The binder covers a largely helical, arginine-rich surface of a MerR family DNA-binding transcriptional regulator from Actinomycetota, along with an adjoining loop and a stretch of strand.

The target's sequence is: MESSSAYTALLTPAEVARLFRVDPKTVTRWAQSGKLSPLRTLGGHRRYRREEVERLLTESTGEDAN

The starting design is an antibody Fv: VH: QVQLVQSGAEVKKPGSSVKVSCKASGYTIKLYPIHWVRQAPGQGLEWMGEIMLRFDDIDYNQRFKGRVTITADESTSTAYMELSSLRSEDTAVYYCARPSEEVFSDSAIWGQGTLVTVSS VL: DIVMTQTPLSLSVTPGQPASISCRSSQSLVFDDSKIQLHWYLQKPGQSPQLLIYEVSNRDSGVPDRFSGSGSGTDFTLKISRVEAEDVGVYYCMQNQFDPTTFGQGTKLEIK

The predicted pose of the binder on its target:
């Protein structure tokens, strides 16, 4: 954990799309296929575990900053 | 300079296949999606599908599922779209495109288009 | 599929006058707290499409400030405050919020 005020354990679909450089519809499709495991807020909004997202970024062998 | 350069125009008979290439230069194709979009003469744009090599992700418009195959070769920086069982209605200009990415300040880049004519 | 409906399908505009193009989606493009993935492209005669506006209202690099976008939900508008000769072509709205990506049918802009 870097900073408790800036760190979140959960990411929005938009934040995930940004990190992966994919369209938000791709994030939705990956959740539907099981590539990502969404959580839902009480309002039904999707969230994703930062740990899972970061693992997928590391495993993809691409350069994260590029 | 970032660009996408496509293979030349093709004339095909009904029932055959066409494979259009899209060579990327000036960036790493693995890190961005490449989309395929077609435009029949005098008509609008129709999205065919996309590939994102980093995640081994290929997505097709269901209207083309079974006839379109999208691939890419990182070693040659080239994406491919193959359309099989061609009909006259498949006559169109086929474009490849890399979408814009606002976070990285990357502009959208389109290939020059490839005319595929299907006629007897 | 989300149907994107543009009106009008063609415009003939005197140079220097404003133009407005409407794009309506068959369902809302609002998705949680994500930015709305509604974009505008211009295809000039004989050219590939080029991005003008991304995410409803952001001009792409190099796009003149006479172009502006607005809207939310299902209703979106592209405005050109003063049409110039170089603005001729076909304008498309596009959504990639939901699968499959879909385009509007296009609006042809001509100078009269």
């Amino acid at each position: 954990m870097e900073s408790s005020s800036a760190y979140t354990a959960l990411l929005t679909p938009a934040e995930v799309a940004r990190l992966f450089r994919v369209d938000p519809k791709t994030v939705t499709r990956w959740a539907q296929s099981g590539k990502l495991s969404p959580l839902r807020t009480l309002g039904g909004h999707r969230r994703y575990r930062r740990e899972e997202v970061e693992r997928l970024l590391t495993e993809s062998t691409g350069e994260d900053a590029n | 300079q970032v660009q996408l350069v496509q293979s030349g125009a093709e004339v095909k008979k009904p029932g055959s296949s066409v494979k259009v290439s899209c060579k990327a230069s000036g960036y790493t194709i693995k890190l961005y999606p490449i989309h395929w979009v077609r435009q029949a003469p005098g008509q609008g744009l129709e999205w065919m599908g996309e590939i994102m090599l980093r995640f081994d992700d290929i997505d097709y418009n269901q209207r083309f599922k079974g006839r379109v195959t999208i691939t890419a070769d990182e070693s040659t920086s080239t994406a491919y779209m193959e359309l099989s069982s061609l009909r006259s209605e498949d006559t169109a200009v086929y474009y490849c495109a890399r979408p814009s990415e606002e976070v990285f300040s990357d502009s959208a880049i389109w290939g020059q288009g490839t005319l595929v004519t299907v006629s007897s | 599929d989300i149907v994107m409906t543009q009106t009008p399908l063609s415009l003939s505009v005197t140079p220097g006058q404003p133009a407005s193009i409407s794009c309506r989606s068959s369902q809302s493009l609002v998705f949680d707290d994500s930015k709305i993935q509604l974009h505008w492209y211009l295809q000039k005669p004989g050219q590939s499409p080029q991005l003008l506006i991304y995410e409803v209202s952001n001009r792409d690099s190099g796009v003149p400030d006479r172009f502006s976008g607005s809207g939310s939900g299902t209703d979106f508008t592209l405005k050109i405050s003063r049409v110039e000769a170089e603005d001729v072509g076909v304008y498309y709205c596009m959504q990639n919020q939901f699968d499959p990506t879909t385009f509007g049918q296009g609006t042809k802009l001509e100078i009269k």

All structures and binding effects described here come from calculation, and none has been measured. Numbering runs sequentially along each chain, following no antibody scheme. Binder residues are marked heavy-chain or light-chain, and all others belong to the target.

Heavy-chain Pro33 in CDR-H1 only grazes Arg21, while heavy-chain Phe55 in CDR-H2 rests against Phe20, Trp30 and Ser60 and makes a backbone hydrogen bond to Lys35. What do the substitutions P33Q and F55Y do?

They give a predicted gain and are carried forward. The glutamine lies against Val22 and hydrogen-bonds to Thr26 and the Asp23 backbone, while the tyrosine keeps the old ring's contacts. The added hydrogen bonds are a plausible cause, though neither substitution is tested alone.

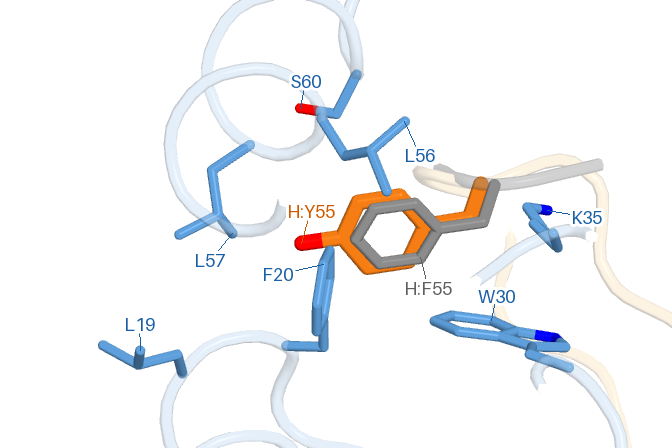
Heavy-chain F55Y is shown with the old side chain gray, the new one orange, and target residues including Phe20, Trp30 and Ser60 blue. The close-ups each come from a single predicted structure, whose polar contacts are dashed; only those that persist from model to model count as bonds in the text.

Light-chain Ser34 in CDR-L1 hardly reaches Pro13, and light-chain Asp99 in CDR-L3 forms salt bridges with Lys25 and Arg29. How does a design with S34E and D99S fare?

It comes out ahead in the prediction and becomes the best design so far. The glutamate meets Pro13 and forms a salt bridge with Arg46. The serine sits against Lys25, which gains a hydrogen bond from light-chain Asn96. Together these contacts appear to outweigh the surrendered salt bridges.

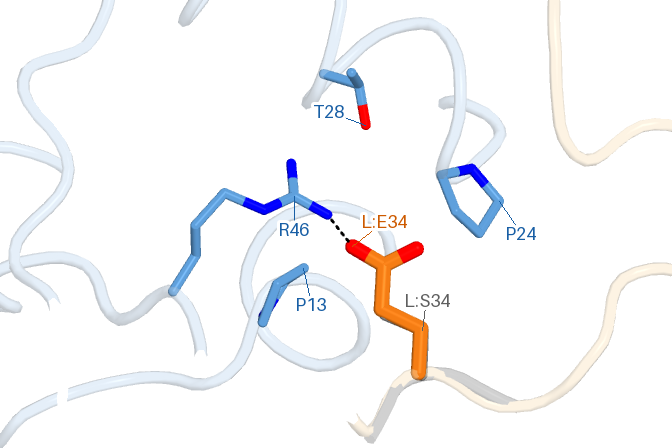
Light-chain S34E appears with Pro13, Pro24, Thr28 and Arg46.

In CDR-L3, light-chain Phe98 skims Lys25 and light-chain Ser99 rests against it. What follows from F98V with S99G?

The pair is predicted to weaken binding and is dropped. Both new residues scarcely reach Lys25, the lysine loses its hydrogen bond with light-chain Asn96, and light-chain Phe31 leaves Thr28 and Arg46. Smaller side chains and a flexible glycine may leave the loop less well supported.

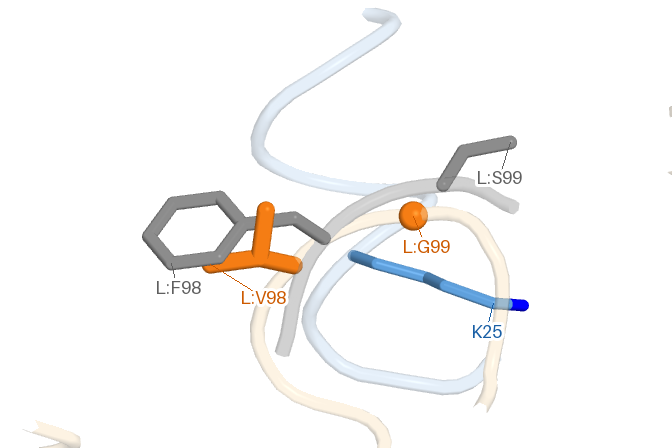
Light-chain F98V and S99G are shown beside Lys25.

Heavy-chain Gln33 contacts Val22 and hydrogen-bonds to Thr26 and the Asp23 backbone, while light-chain Phe31 in CDR-L1 lies against Thr28 and Arg46. What if both become aspartate, through Q33D and F31D?

The calculation disfavors this design. Light-chain Asp31 gains a salt bridge with Arg46, but heavy-chain Asp33 loses the glutamine's hydrogen bonds and brings its negative charge close to Asp23. Repulsion there is a likely contributor, since even a basic surface can contain an acidic spot.

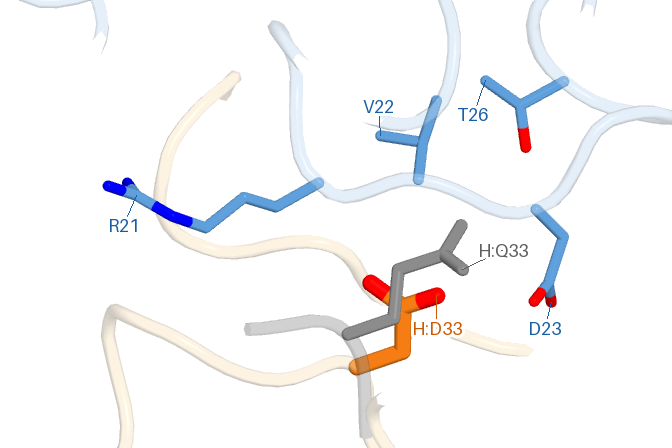
Heavy-chain Q33D is drawn with Arg21, Val22, Asp23 and Thr26.

Heavy-chain Tyr55 leans on Phe20, Trp30 and Ser60, as light-chain Phe31 does on Thr28 and Arg46. How do Y55R and F31Q compare with these rings?

The result is a predicted loss. The arginine contacts Phe20, Trp30 and Leu56 and hydrogen-bonds to the Lys35 backbone, while the glutamine makes little contact. Arginine may suit the aromatic patch less well than a ring does, though the lost light-chain packing could also matter.

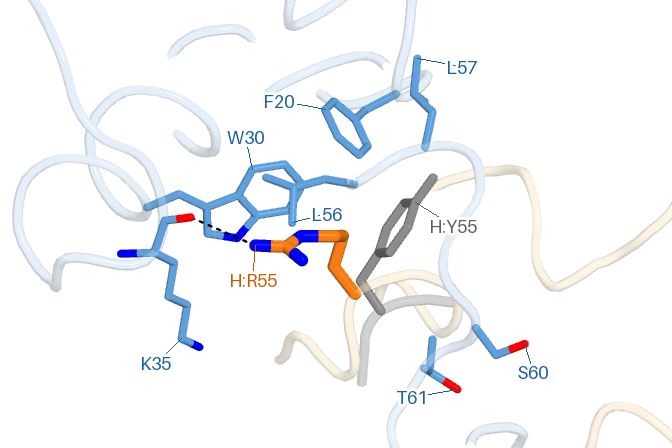
Heavy-chain Y55R appears among Phe20, Trp30, Lys35 and Leu56.

Heavy-chain Arg54 in CDR-H2 now only brushes Ser60 and Thr61, and heavy-chain Glu101 in CDR-H3 just reaches Arg21. What is the effect of R54Q with E101D?

The combination is predicted to be neutral and is not kept. The glutamine stays at the margin, while Arg21 gains a salt bridge with the aspartate and a backbone hydrogen bond with heavy-chain Leu31. These added contacts do not explain the unchanged outcome.

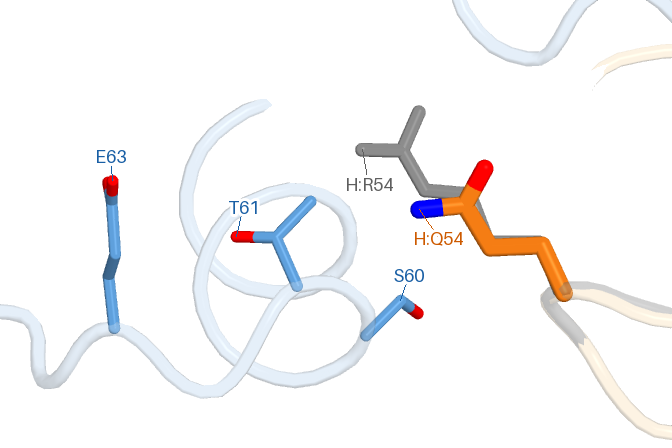
Heavy-chain R54Q is shown near Ser60, Thr61 and Glu63.

Light-chain Asp33 in CDR-L1 touches and hydrogen-bonds to His45 and forms a salt bridge with Arg47. Light-chain Asn96 in CDR-L3 hydrogen-bonds to Asp23 and Lys25. Where do D33S and N96Q leave the design?

It comes out behind in the prediction. The serine loses the salt bridge and most contact with His45. The glutamine still bonds to Asp23 but merely rests against Lys25. The missing charge and a longer amide that fits less exactly could each be responsible.

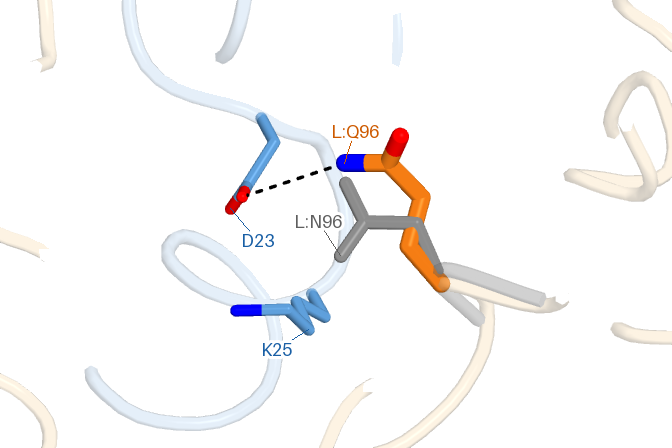
Light-chain N96Q is drawn with Asp23 and Lys25.

Heavy-chain Arg54 has only marginal contact with Ser60 and Thr61, as does heavy-chain Glu102 in CDR-H3 with Arg18. What happens when R54Q is paired with E102S?

This pair is predicted to strengthen binding, and both substitutions join the best design so far. The glutamine remains peripheral, and the serine has no consistent target partner. Elsewhere, heavy-chain Phe104 settles against Arg18 and Val22 and heavy-chain Trp47 against Lys25, while light-chain Phe31 leaves Thr28. The earlier neutral design containing R54Q points toward E102S, perhaps through a resettling of CDR-H3, but does not isolate it.

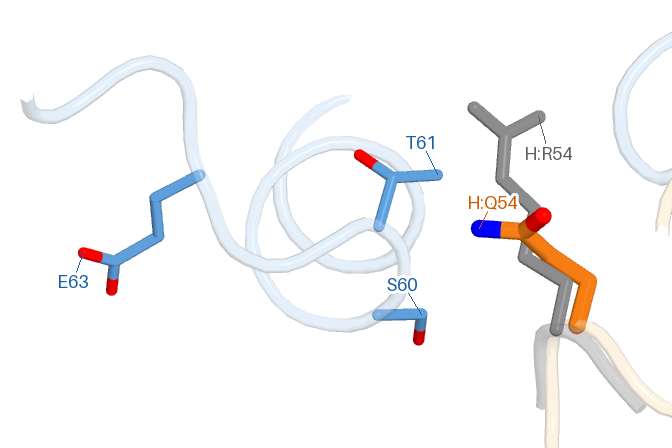
Heavy-chain R54Q appears alongside Ser60, Thr61 and Glu63.

In CDR-H2, heavy-chain Asp57 and heavy-chain Asp59 both form salt bridges with Arg29, and the former also touches and hydrogen-bonds to Trp30. What comes of D57F with D59W?

A large predicted loss follows, and the binder can no longer be placed reliably on the target. New contacts therefore cannot be assigned. Bulky rings probably crowd the site while depriving Arg29 of its charged partners.

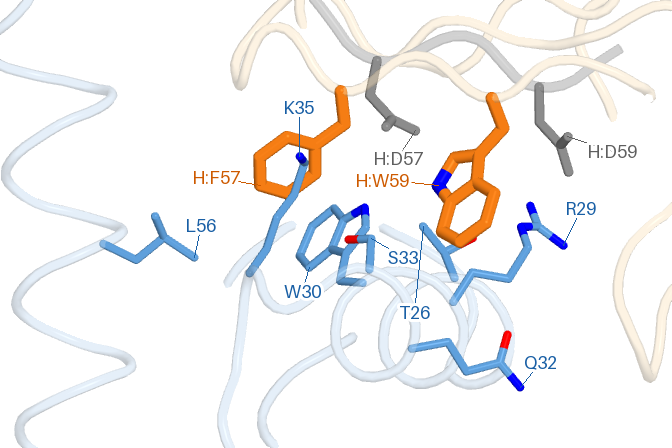
Heavy-chain D57F and D59W are shown with Thr26, Arg29 and Trp30.

Light-chain Glu34 now lies against Pro13 and hydrogen-bonds to the Ala14 backbone, while light-chain Gln37, also in CDR-L1, rests on Pro24. How does the calculation treat E34Y with Q37Y?

It disfavors them. Each tyrosine keeps its proline contact, and light-chain Tyr34 hydrogen-bonds to Thr28 in place of Ala14. Heavy-chain Ser105 also parts from Asp23. The backbone bond may be the more valuable one, but CDR-L1 gains other contacts, so the explanation is incomplete.

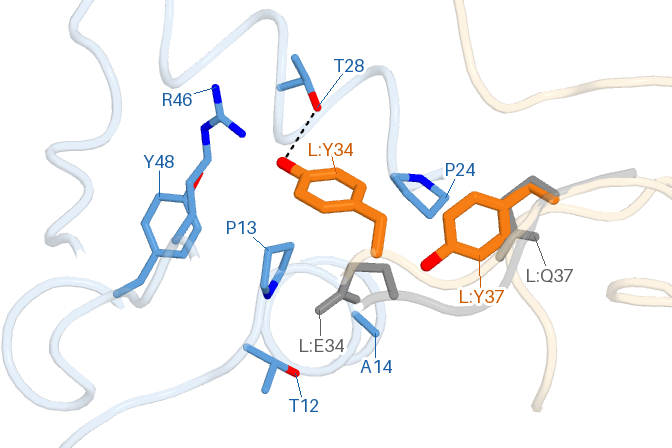
Light-chain E34Y and Q37Y appear with Pro13, Ala14, Pro24 and Thr28.

Light-chain Asp32 in CDR-L1 nestles against His45 and Arg46, making a salt bridge with the arginine and a hydrogen bond to its backbone. Light-chain Asn96 bonds to Asp23 and Lys25. What do D32R and N96R bring?

They are predicted to be strongly deleterious, and no dependable model of the complex emerges. Long, positive side chains would sit beside Arg46 and Lys25, so repulsion and crowding are likely causes.

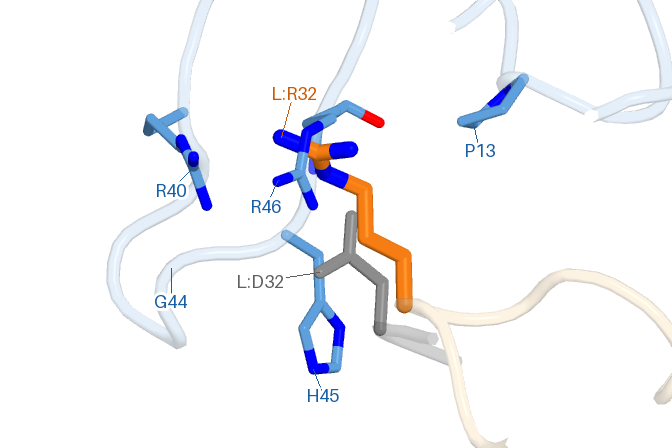
Light-chain D32R is laid onto the earlier design's pose, near Arg40, His45 and Arg46.

Heavy-chain Leu31 in CDR-H1 hydrogen-bonds through its backbone to Arg21, and light-chain Phe31 contacts Pro13 and Arg46. What results from heavy-chain L31Q with light-chain F31E?

Predicted binding is about the same, so neither is kept. The backbone bond survives, as it needs no particular side chain. The glutamate gives up Pro13 but stays against Arg46 and adds a salt bridge, possibly an even trade.

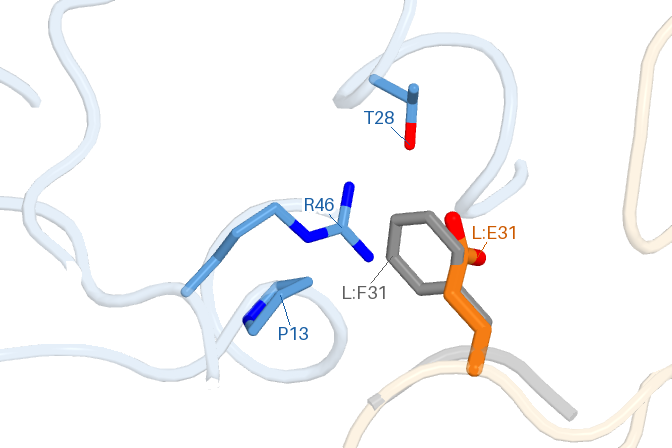
Light-chain F31E is drawn beside Pro13, Thr28 and Arg46.

Heavy-chain Tyr32 in CDR-H1 lies against Arg21 and hydrogen-bonds to it, while light-chain Asp32 engages His45 and Arg46. How does the design respond to heavy-chain Y32H and light-chain D32Q?

It falls far behind in the prediction. The histidine finds no lasting contact, and heavy-chain Phe104 leaves Arg18 and Val22. The glutamine preserves the aspartate's packing and its bond to the Arg46 backbone, but cannot form a salt bridge. A looser hold on Arg21, Arg46 or both probably accounts for the loss.

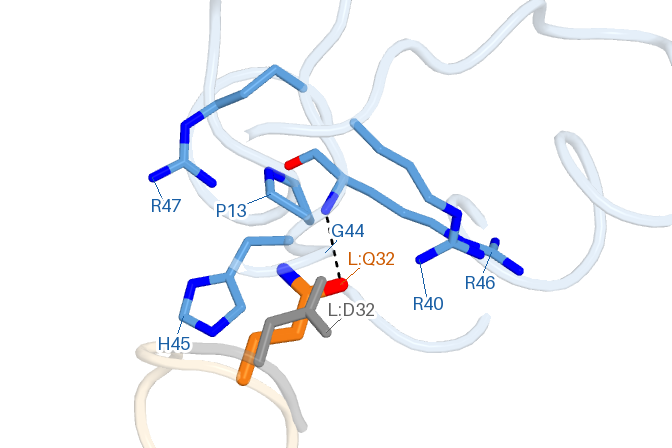
Light-chain D32Q is shown with Arg40, His45, Arg46 and Arg47.

Heavy-chain Leu31 offers its backbone to Arg21, and light-chain Glu34 touches Pro13 and bonds to the Ala14 backbone. What if both become serine, through L31S and E34S?

The substitutions are predicted to weaken binding greatly. The serines only skim Arg21 and Pro13, both hydrogen bonds disappear, and heavy-chain contacts with Val22, Asp23 and Lys25 are lost. Serine seems too short at the light-chain site, consistent with the earlier gain involving S34E, though the heavy-chain change may share the blame.

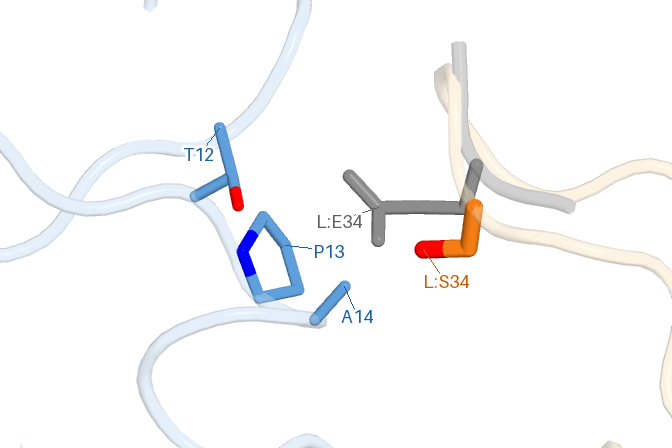
Light-chain E34S appears next to Thr12, Pro13 and Ala14.

Heavy-chain Gln54 grazes Ser60 and Thr61, while light-chain Asp32 contacts His45 and both the side chain and backbone of Arg46. What is the balance of Q54Y and D32G?

The calculation strongly disfavors the pair. The tyrosine makes fuller contact with Ser60 and Thr61, but the glycine loses Arg46 and hardly reaches His45. Extra packing at the edge apparently cannot replace the aspartate's interactions, although the tyrosine's own effect is unknown.

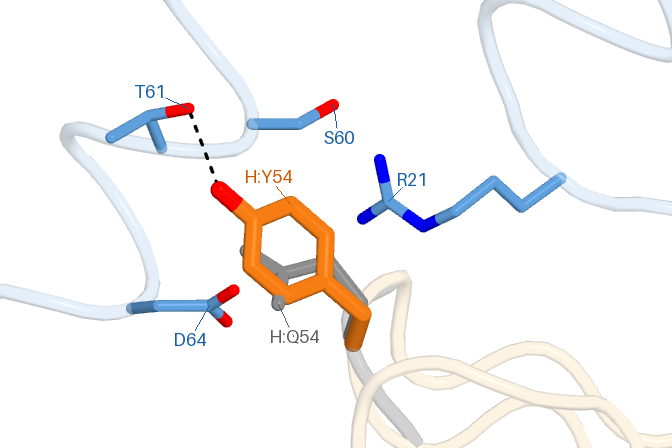
Heavy-chain Q54Y is drawn with Arg21, Ser60, Thr61 and Asp64.

Heavy-chain Asp57 pairs with Arg29 and hydrogen-bonds to Trp30, and light-chain Asp33 touches His45 and pairs with Arg47. How do D57W and D33Q perform?

They produce a large predicted loss and leave the binding arrangement uncertain. Each removes an arginine's acidic partner, and tryptophan may also be too large for the space beside Trp30.

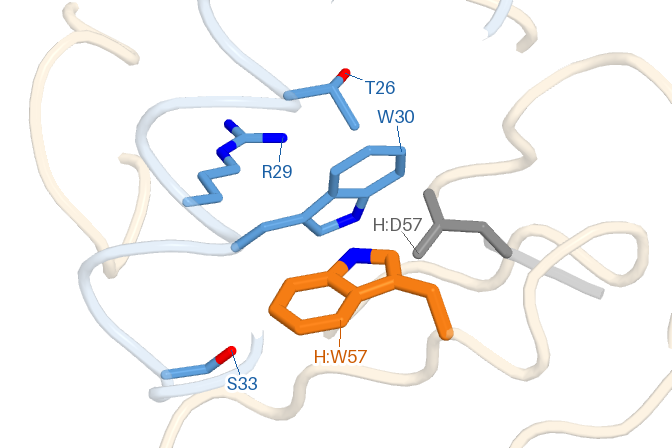
Heavy-chain D57W is shown among Thr26, Arg29, Trp30 and Ser33.

Light-chain Gln37 sits against Pro24, and light-chain Asn96 touches and hydrogen-bonds to both Asp23 and Lys25. What does Q37I with N96E do?

This design is predicted to be deleterious. The isoleucine retains Pro24. The glutamate still touches Lys25 but loses both hydrogen bonds and lies near the like-charged Asp23. A small neutral amide probably serves these oppositely charged neighbors best, in keeping with the glutamine and arginine designs.

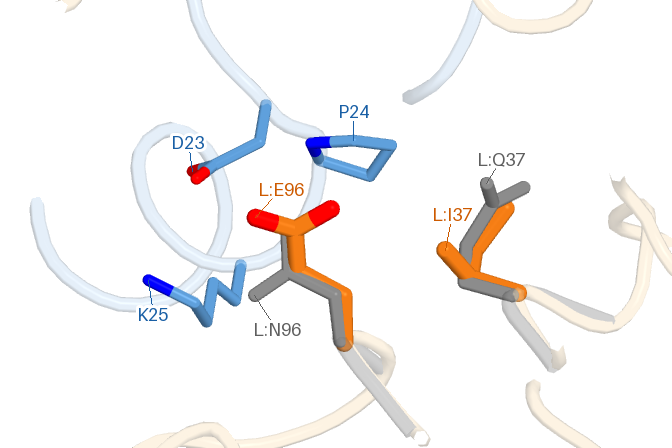
Light-chain N96E and Q37I appear with Asp23, Pro24 and Lys25.

Heavy-chain Asp57 engages Arg29 and Trp30, while light-chain Glu34 meets Pro13 and the Ala14 backbone. What is expected from D57W with E34I?

Binding is predicted to weaken sharply, and the modelled complex is too uncertain to yield contacts. Both substitutions exchange a hydrogen-bonding carboxylate for a hydrophobic side chain. Every design with a ring replacing heavy-chain Asp57 behaves this way, suggesting a shared cause, though each carries another substitution.

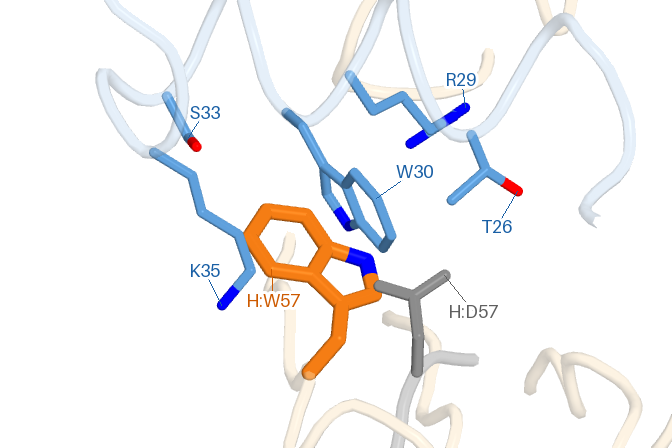
Heavy-chain D57W is drawn near Arg29, Trp30, Ser33 and Lys35.

The best design overall carries heavy-chain P33Q, R54Q, F55Y and E102S with light-chain S34E and D99S. It comes out far ahead of the start in the prediction, with a confidently modelled interface.

Its sequence is: VH: QVQLVQSGAEVKKPGSSVKVSCKASGYTIKLYQIHWVRQAPGQGLEWMGEIMLQYDDIDYNQRFKGRVTITADESTSTAYMELSSLRSEDTAVYYCARPSESVFSDSAIWGQGTLVTVSS VL: DIVMTQTPLSLSVTPGQPASISCRSSQSLVFDDEKIQLHWYLQKPGQSPQLLIYEVSNRDSGVPDRFSGSGSGTDFTLKISRVEAEDVGVYYCMQNQFSPTTFGQGTKLEIK

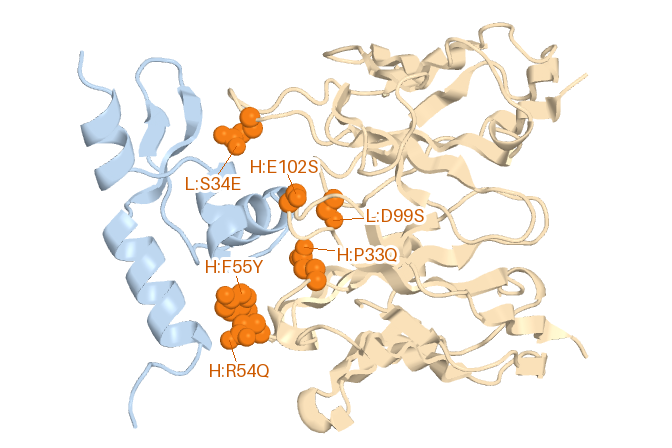
The whole final complex shows the target in pale blue and the binder in pale orange, with side chains that differ from the start as orange spheres.

Against this target, the predictions favor acidic side chains at specific basic sites: heavy-chain Asp57 and heavy-chain Asp59 at Arg29, light-chain Asp32 at Arg46, and light-chain Asp33 at Arg47. Heavy-chain Glu50 pairs with Lys25 but is never varied. Around Asp23 they favor neutral amides, namely heavy-chain Gln33 and light-chain Asn96, and beside Pro13 they favor the reach and hydrogen bonding of light-chain Glu34. Aromatic rings complete the modelled interface, with heavy-chain Tyr55 against Phe20 and Trp30, and heavy-chain Tyr32 and heavy-chain Phe104 against Arg21.

Acid is not needed everywhere, since favored designs put serine at heavy-chain position 102 and light-chain position 99, and light-chain position 31 appears to accept either phenylalanine or glutamate. The predictions argue against bulky rings replacing the acids at Arg29, new charges beside Asp23, removal of the acid at light-chain position 32, and trimming the CDR-L1 side chains that make hydrogen bonds or salt bridges. Because the substitutions come in pairs, these preferences are inferences, firmest where several designs agree.